Single-residue replacements in an antibody Fv against a Nocardiopsaceae PH domain-containing protein

The target was a PH domain-containing protein from Nocardiopsaceae, possibly one domain of it: MTDPDLQLTPEEEDFYAKSSITVVFDIFADTATRIGGKYVHLADHAATEEERRHWKAKIYEVRDQRRAADPDDREALVAHIKRWQAEVARLKDR

Starting Fv, with heavy (HC) and light (LC) chains each numbered sequentially: VH: QVQLVQSGAEVKKPGASVKVSCKASGYNFKLDITHWVRQAPGQGLEWMGYIIALPGFTKYNEKFRGKATMTSDTSASTAYMELSSLRSDDTAVYYCARSYPDKMDFEYWGQGTTVTVSS VL: DIVMTQSPSTLSASVGDRVTITCKASQDISNKLAWYQQKPGKAPKLLISDANKLASGVPSRFSGSGSGTEFTLTISSLQPDDFATYFCQQSESSFSTFGQGTKLEIK

In silico complex, binder last:
């Protein structure tokens, strides 16, 4: 079930539908690195130990999701890309 | 009708930088993949990486990470590659090439841009 | 990285000859191999995709074959326009790699 806030534009849908799975996986891995890097930044600048543990837990969650992903499952890879891009956008001012 | 036109030849001194442009004309610049390929004098073809304008993604051959920076301007249908900290062994012809998203062979090529680095 | 090895590095031949150029991949790339022709001072031109499919406008004297790790490009009756350098390229991986090239020279 797709969250309305995670919907792609028609152009993005077309791109992910047509691209080779190896290109989709490249984008998946890069997006994981970007959101992971954001969480590292937030952990390093956390005001409290509780906040730091929160962001560190997110780092491990992304790492685990990246390692568990099936590189041939286009729909699953794109779902992670959408979710992580939305998270990056939500955190851009922090 | 797909056409890739690159910027003109450049002569640079060691330590300088250069930015090569590749203007696409035709349909689907956003969705297509733009590749950069190097050919040193008398040498073969060496893939440097690719850029996709939508969703704004780049992949580099690790050999060129830190040397090359690929960008694009979708409104101008133009891809760019900047080479930094030029050395004499960066002397080469640099090509842009286009592939469709589902095929990684290069159907369309720019005419090449010669970059000469000499003291 | 998938290493592409071409042979021979240089080939001398006469107009009318049949010539064959070989490309070997360091791992199985199924049929995802392209051939390019390059003349001095010009960009490469796609000749063959998917091992054996001629690109638009390429003369029928060019043909490709192979799968897995071994591939060939054949020119059935060499013409003056065919003296050039030929490259193979694997298109299986998003990290593209080329063979080192084969220079086809007039004997």
């Amino acid at each position: 079930m797709t969250d309305p806030d995670l919907q792609l534009t028609p152009e993005e849908e077309d791109f992910y539908a047509k691209s080779s799975i190896t290109v989709v996986f490249d984008i998946f891995a890069d997006t994981a690195t970007r959101i992971g890097g954001k969480y590292v930044h937030l952990a390093d600048h956390a005001a409290t130990e509780e906040e730091r543990r929160h962001w560190k837990a997110k780092i491990y969650e992304v790492r685990d999701q990246r390692r568990a992903a099936d590189p041939d499952d286009r729909e699953a890879l794109v779902a992670h890309i959408k979710r992580w891009q939305a998270e990056v956008a939500r955190l851009k001012d922090r | 009708q797909v056409q890739l036109v690159q910027s003109g030849a450049e002569v640079k001194k060691p330590g300088a930088s250069v930015k090569v442009s590749c203007k696409a004309s035709g349909y689907n610049f956003k969705l297509d993949i733009t590749h950069w390929v190097r050919q040193a004098p008398g040498q073969g073809l060496e893939w440097m990486g690719y850029i996709i304008a939508l969703p704004g993604f780049t992949k580099y051959n690790e050999k060129f990470r830190g040397k090359a920076t690929m960008t694009s301007d979708t409104s101008a249908s133009t891809a760019y590659m900047e080479l930094s900290s030029l050395r004499s062994d960066d002397t080469a012809v640099y090509y842009c090439a286009r592939s469709y998203p589902d095929k990684m062979d290069f159907e369309y090529w720019g005419q090449g841009t010669t970059v000469t680095v000499s003291s | 990285d998938i290493v592409m090895t071409q042979s021979p590095s240089t080939l001398s031949a006469s107009v009318g000859d049949r010539v064959t150029i070989t490309c070997k991949a360091s791992q199985d790339i199924s049929n995802k191999l392209a051939w390019y022709q390059q003349k001095p001072g010009k960009a490469p031109k796609l000749l063959i995709s998917d091992a054996n499919k001629l690109a638009s406008g390429v003369p029928s004297r060019f043909s490709g074959s192979g799968s897995g790790t071994e591939f060939t490009l054949t020119i059935s009756s060499l013409q003056p326009d065919d003296f050039a350098t030929y490259f193979c390229q694997q298109s299986e991986s998003s990290f593209s790699t080329f063979g080192q090239g084969t220079k086809l020279e007039i004997k």

All structures and effects on binding described here were computed, not measured.

(1) The replacement HC D102H was made in CDR-H3 of the starting design, where the aspartate only grazed target K18, S19 and S20. The mutant came out level in the prediction, and the starting design remained the current lead. Histidine grazed the same residues, suggesting that the negative charge contributed little here.

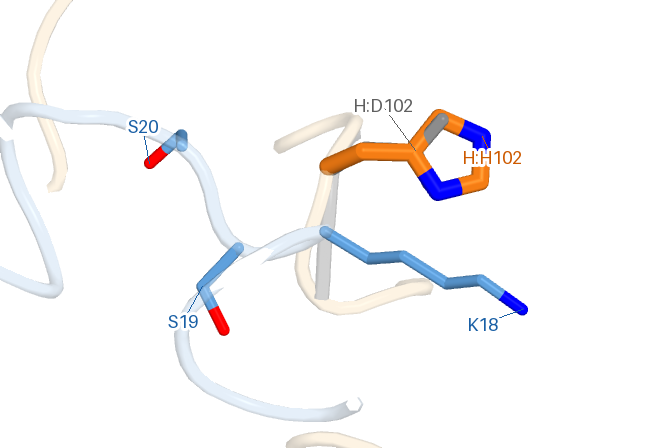
HC D102H beside target K18, S19 and S20, with the old side chain in gray, the new one in orange and target residues in blue. Each close-up shows one of several predicted models, with close polar atoms joined by dashes; the text goes by what most predictions agree on, which may be fewer bonds.

(2) HC M104L altered a CDR-H3 methionine that rested against target V23. This mutant came out ahead in the prediction and became the current lead. Leucine packed against both target S20 and V23, and HC Y50 also gained a contact with V23. The branched, less flexible side chain probably fitted more snugly around the nonpolar valine.

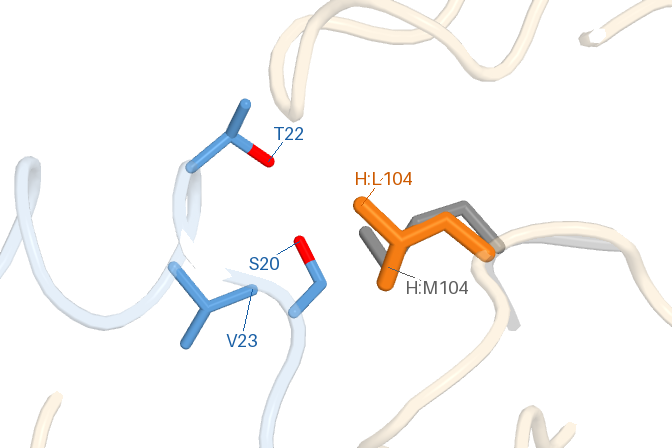
HC M104L with target S20, T22 and V23.

(3) In CDR-H2, HC I52W put tryptophan in place of an isoleucine that lay against target F15. A large predicted loss followed, and isoleucine was kept. The mutant could not be placed on the target with confidence, so its contacts were uncertain. The indole ring may have been too bulky for the space beside F15.

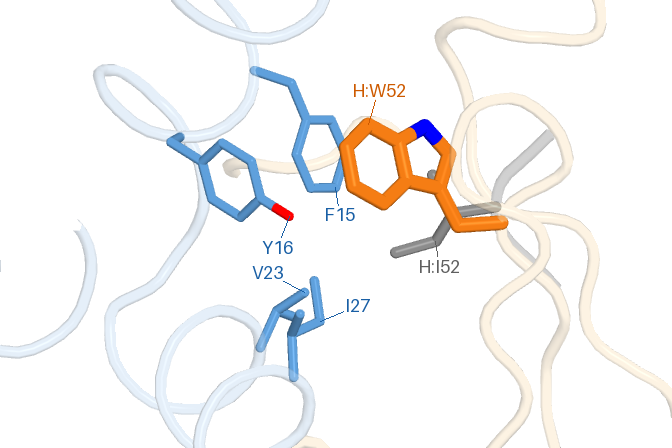
HC I52W with target F15, Y16, V23 and I27.

(4) HC L104Q exchanged the leucine that packed against target S20 and V23 for glutamine. The mutant fell behind the current lead in the prediction and was dropped. Glutamine only brushed those residues, and HC Y50 lost its packing with target V23. A polar amide was probably a poorer partner for the valine than either leucine's branched tip or a comparable hydrocarbon group.

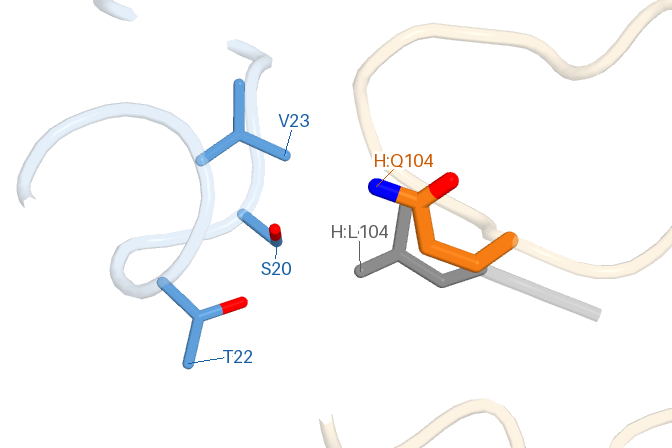
HC L104Q near target S20, T22 and V23.

(5) HC K30Q changed a CDR-H1 lysine that had formed a salt bridge with target E11 in the starting design but had no stable target contact in the current lead. Predicted binding was essentially unchanged, and lysine stayed. Glutamine made no lasting contact either, consistent with a position that contributed little in this background.

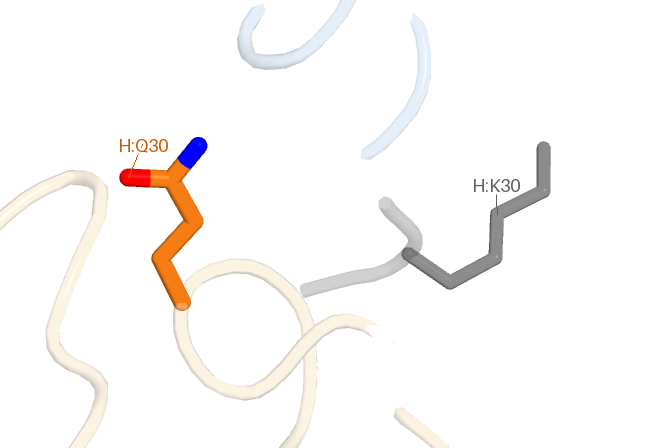
HC K30Q, with the old binder superimposed on the new pose and no target residue near enough to draw.

(6) HC P101I replaced a CDR-H3 proline that packed against target F15 and S19 and shared a main-chain hydrogen bond with target S20. The result was a predicted gain, and the mutant, which also carried HC M104L, became the current lead. Isoleucine preserved these interactions and added packing with target K18. Its larger nonpolar side chain probably covered more of the target without disturbing the backbone pairing.

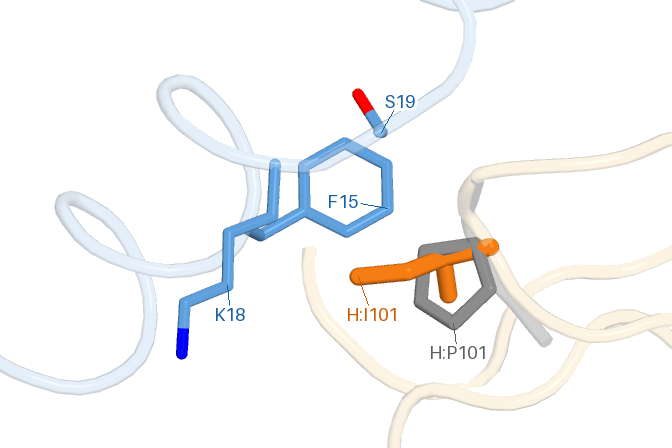
HC P101I with target F15, K18 and S19.

(7) The CDR-H2 lysine changed in HC K59T lay against target D26 and formed a salt bridge with it. This mutant came out far behind in the prediction and was not carried forward. Threonine made no persistent contact with the target. Being short and uncharged, it presumably could neither reach the carboxylate nor offset its charge.

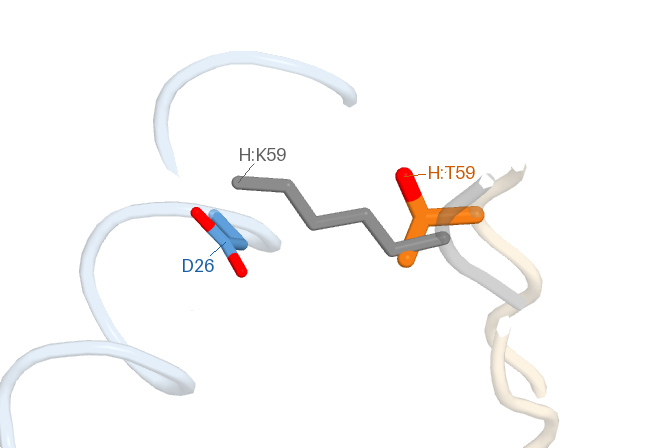
HC K59T beside target D26.

(8) HC F57T replaced a CDR-H2 phenylalanine that lay across target D26, I27 and D30. The predicted loss was large, so the current lead stood. Threonine still packed against I27 and D30 and hydrogen-bonded to D30, but no longer packed against D26. Elsewhere, HC I33, Y50 and I52 gained packing with target V23, D26 and I27, respectively, while HC Y50, L54 and P55 lost it with target V23, E11 and F15. The new contacts apparently could not make up for a broad aromatic face on the helix and the arrangement it supported.

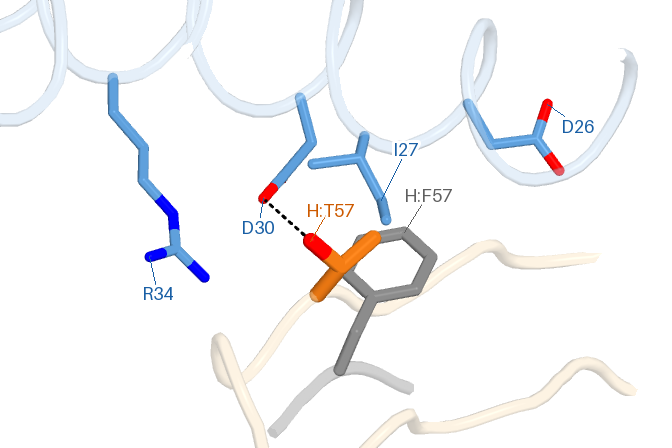
HC F57T with target D26, I27, D30 and R34.

(9) HC D102L put leucine in place of the aspartate that skimmed target K18, S19 and S20. In the prediction the mutant came out behind, and aspartate was retained. Leucine touched the same residues just as lightly, so the contacts did not explain the loss. One possibility is that a hydrophobic side chain was unfavorable where it had so little to pack against.

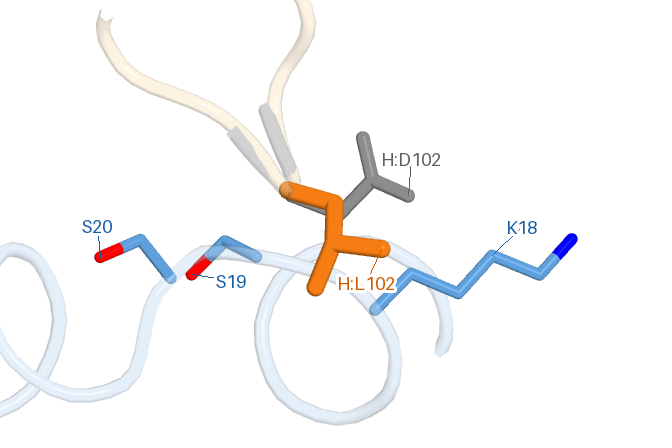
HC D102L near target K18, S19 and S20.

(10) HC Y50N changed a CDR-H2 tyrosine that packed against target V23 and hydrogen-bonded to target D26. The replacement brought a large predicted loss and was discarded. Asparagine held no stable contact with the target. Although it can form hydrogen bonds, it was probably too short to reach D26, and it offered V23 no ring.

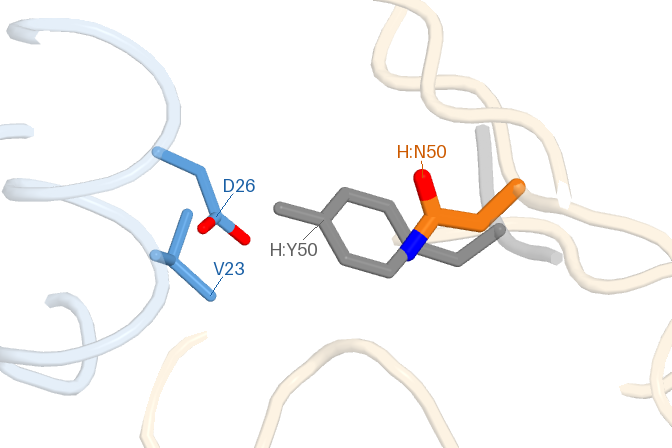
HC Y50N with target V23 and D26.

(11) In HC L54K, lysine took the place of a CDR-H2 leucine resting on target E11 and E12. The prediction put the mutant about even with the current lead, which was kept. Lysine only brushed target E11 and F15 and formed no salt bridge. General attraction to the nearby glutamates may have offset the lost packing, or that packing may have mattered little.

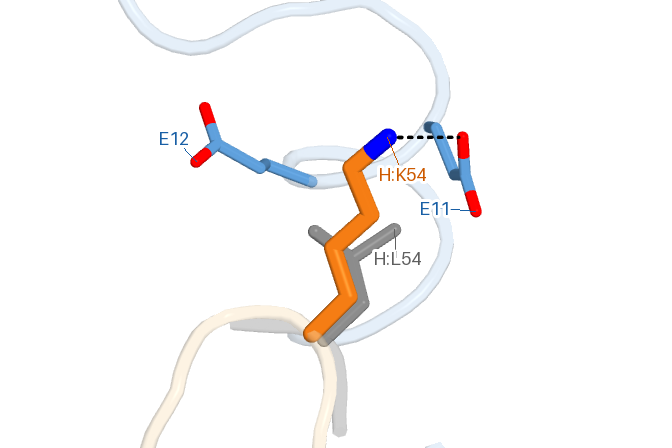
HC L54K beside target E11 and E12.

(12) HC L104D introduced aspartate where leucine packed against target S20 and V23. The mutant finished far behind in the prediction, and leucine remained. Aspartate made only glancing contact with target S20 and T22, and HC I101 lost its packing with target S19. A short, charged group is costly to strip of water beside a valine, which may explain why it fared worse than neutral glutamine.

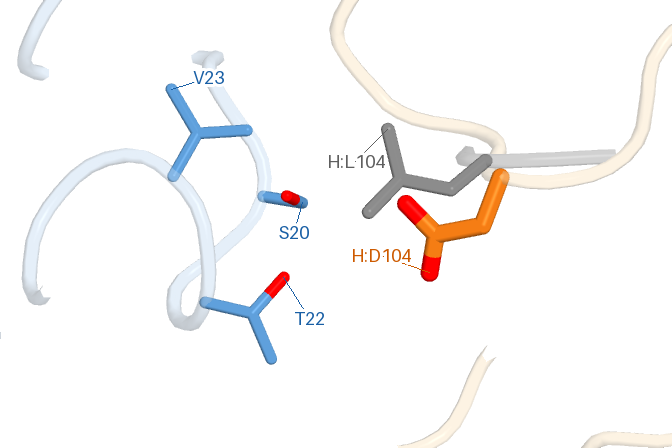
HC L104D with target S20, T22 and V23.

(13) HC P55L replaced a CDR-H2 proline that contacted target F15 and Y16 in the current lead. A predicted gain made this mutant the current lead, with HC M104L and P101I still in place. Leucine packed against target E12 and F15, though not Y16. In addition, HC L54 gained packing with target F15, and the salt bridge between HC K30 and target E11 returned. The larger side chain, or release of proline's backbone constraint, may have let the loops settle more closely on this helix.

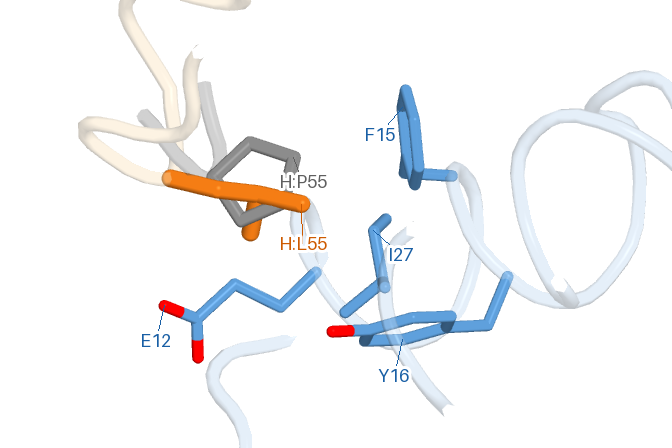
HC P55L with target E12, F15, Y16 and I27.

(14) LC S96A removed the hydroxyl from a CDR-L3 serine that had no regular contact with the target. Neither a gain nor a loss was predicted, and serine was kept. Alanine also stayed clear of the target. HC Y50 lost its packing with target V23, suggesting that this contact alone was not decisive.

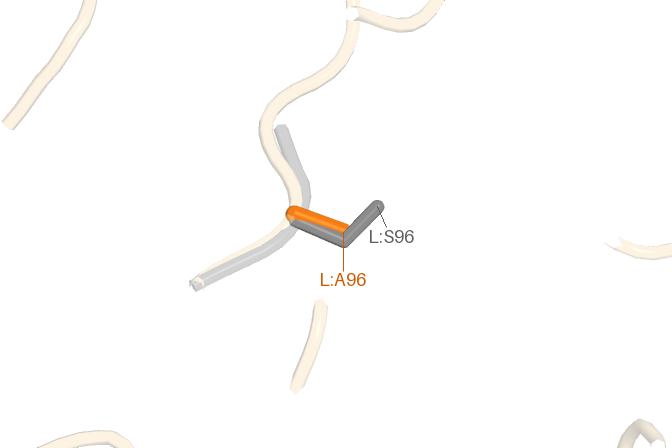
LC S96A, with no target residue close enough to be shown.

(15) HC D102S placed serine where aspartate lightly touched target K18, S19 and S20. The mutant roughly tied with the current lead in the prediction and was not adopted. Serine made the same marginal contacts. Together with the histidine and leucine mutants, this suggested a preference for polarity at the position, with no need for charge.

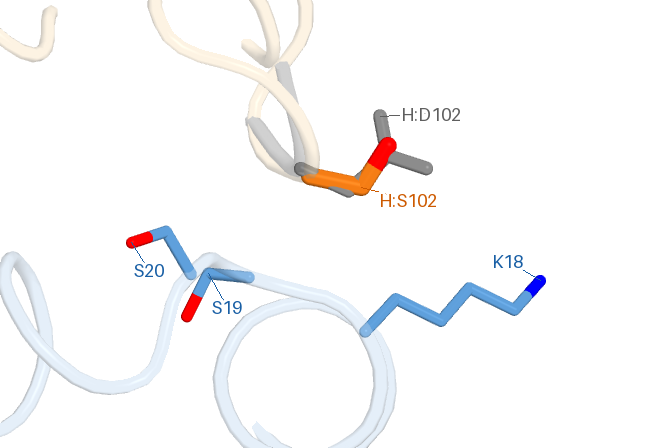
HC D102S beside target K18, S19 and S20.

(16) HC G56N added a side chain at a CDR-H2 glycine that lacked any sustained target contact. The prediction showed no appreciable change, and glycine stayed. Asparagine did not engage the target either, so the loop appeared to accommodate it without benefit.

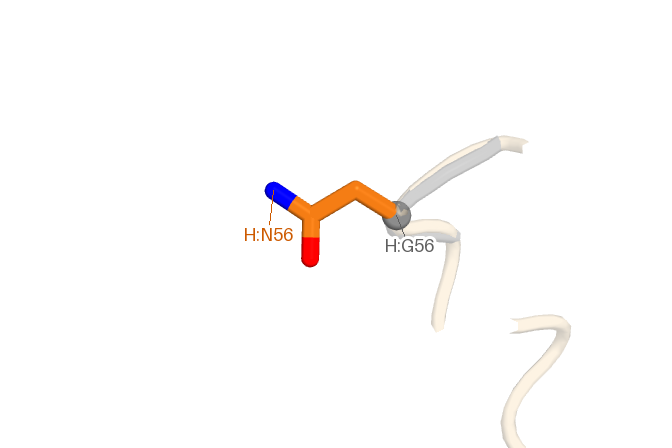
HC G56N, with no target residue within drawing range.

The best design overall was mutant 13, which carried HC P55L, P101I and M104L. It came out far ahead of the starting design in the prediction, and its interface was modelled with confidence.

Final Fv: VH: QVQLVQSGAEVKKPGASVKVSCKASGYNFKLDITHWVRQAPGQGLEWMGYIIALLGFTKYNEKFRGKATMTSDTSASTAYMELSSLRSDDTAVYYCARSYIDKLDFEYWGQGTTVTVSS VL: DIVMTQSPSTLSASVGDRVTITCKASQDISNKLAWYQQKPGKAPKLLISDANKLASGVPSRFSGSGSGTEFTLTISSLQPDDFATYFCQQSESSFSTFGQGTKLEIK

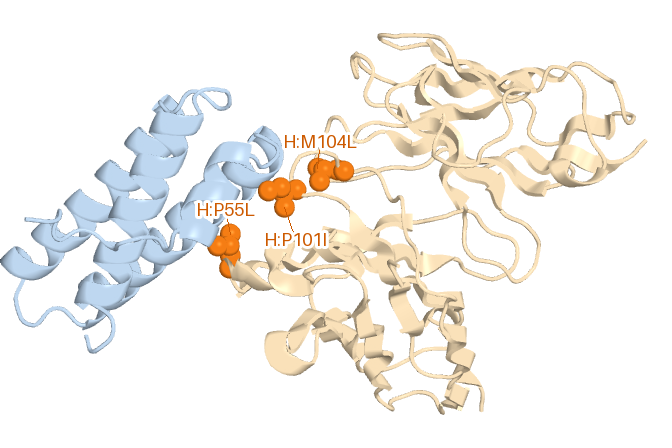
The whole final complex, with the target in pale blue, the binder in pale orange and the side chains that differ from the start as orange spheres.

Overall, the predictions favored nonpolar packing around target F15, V23 and I27, combined with polar partners for target D26, supplied mostly by CDR-H2 and CDR-H3. On the helix bearing D26, they favored a long, positively charged side chain at HC 59, a hydrogen-bonding aromatic at HC 50 and a broad ring at HC 57. LC S94 also hydrogen-bonded to target D26 but was never varied. Branched aliphatic residues were preferred at the other key positions: isoleucine at HC 52 and HC 101 and leucine at HC 55 around target F15, and leucine at HC 104 against target S20 and V23. The main-chain hydrogen bond between HC 101 and target S20 was present in both the starting and final designs.

The predictions disfavored small polar replacements at HC 50, 57 and 59, tryptophan's bulk at HC 52, a polar or especially an acidic residue at HC 104, and leucine at HC 102. The replacements tried at HC 30, 54 and 56 and LC 96, like the polar ones at HC 102, were tolerated but brought no predicted gain.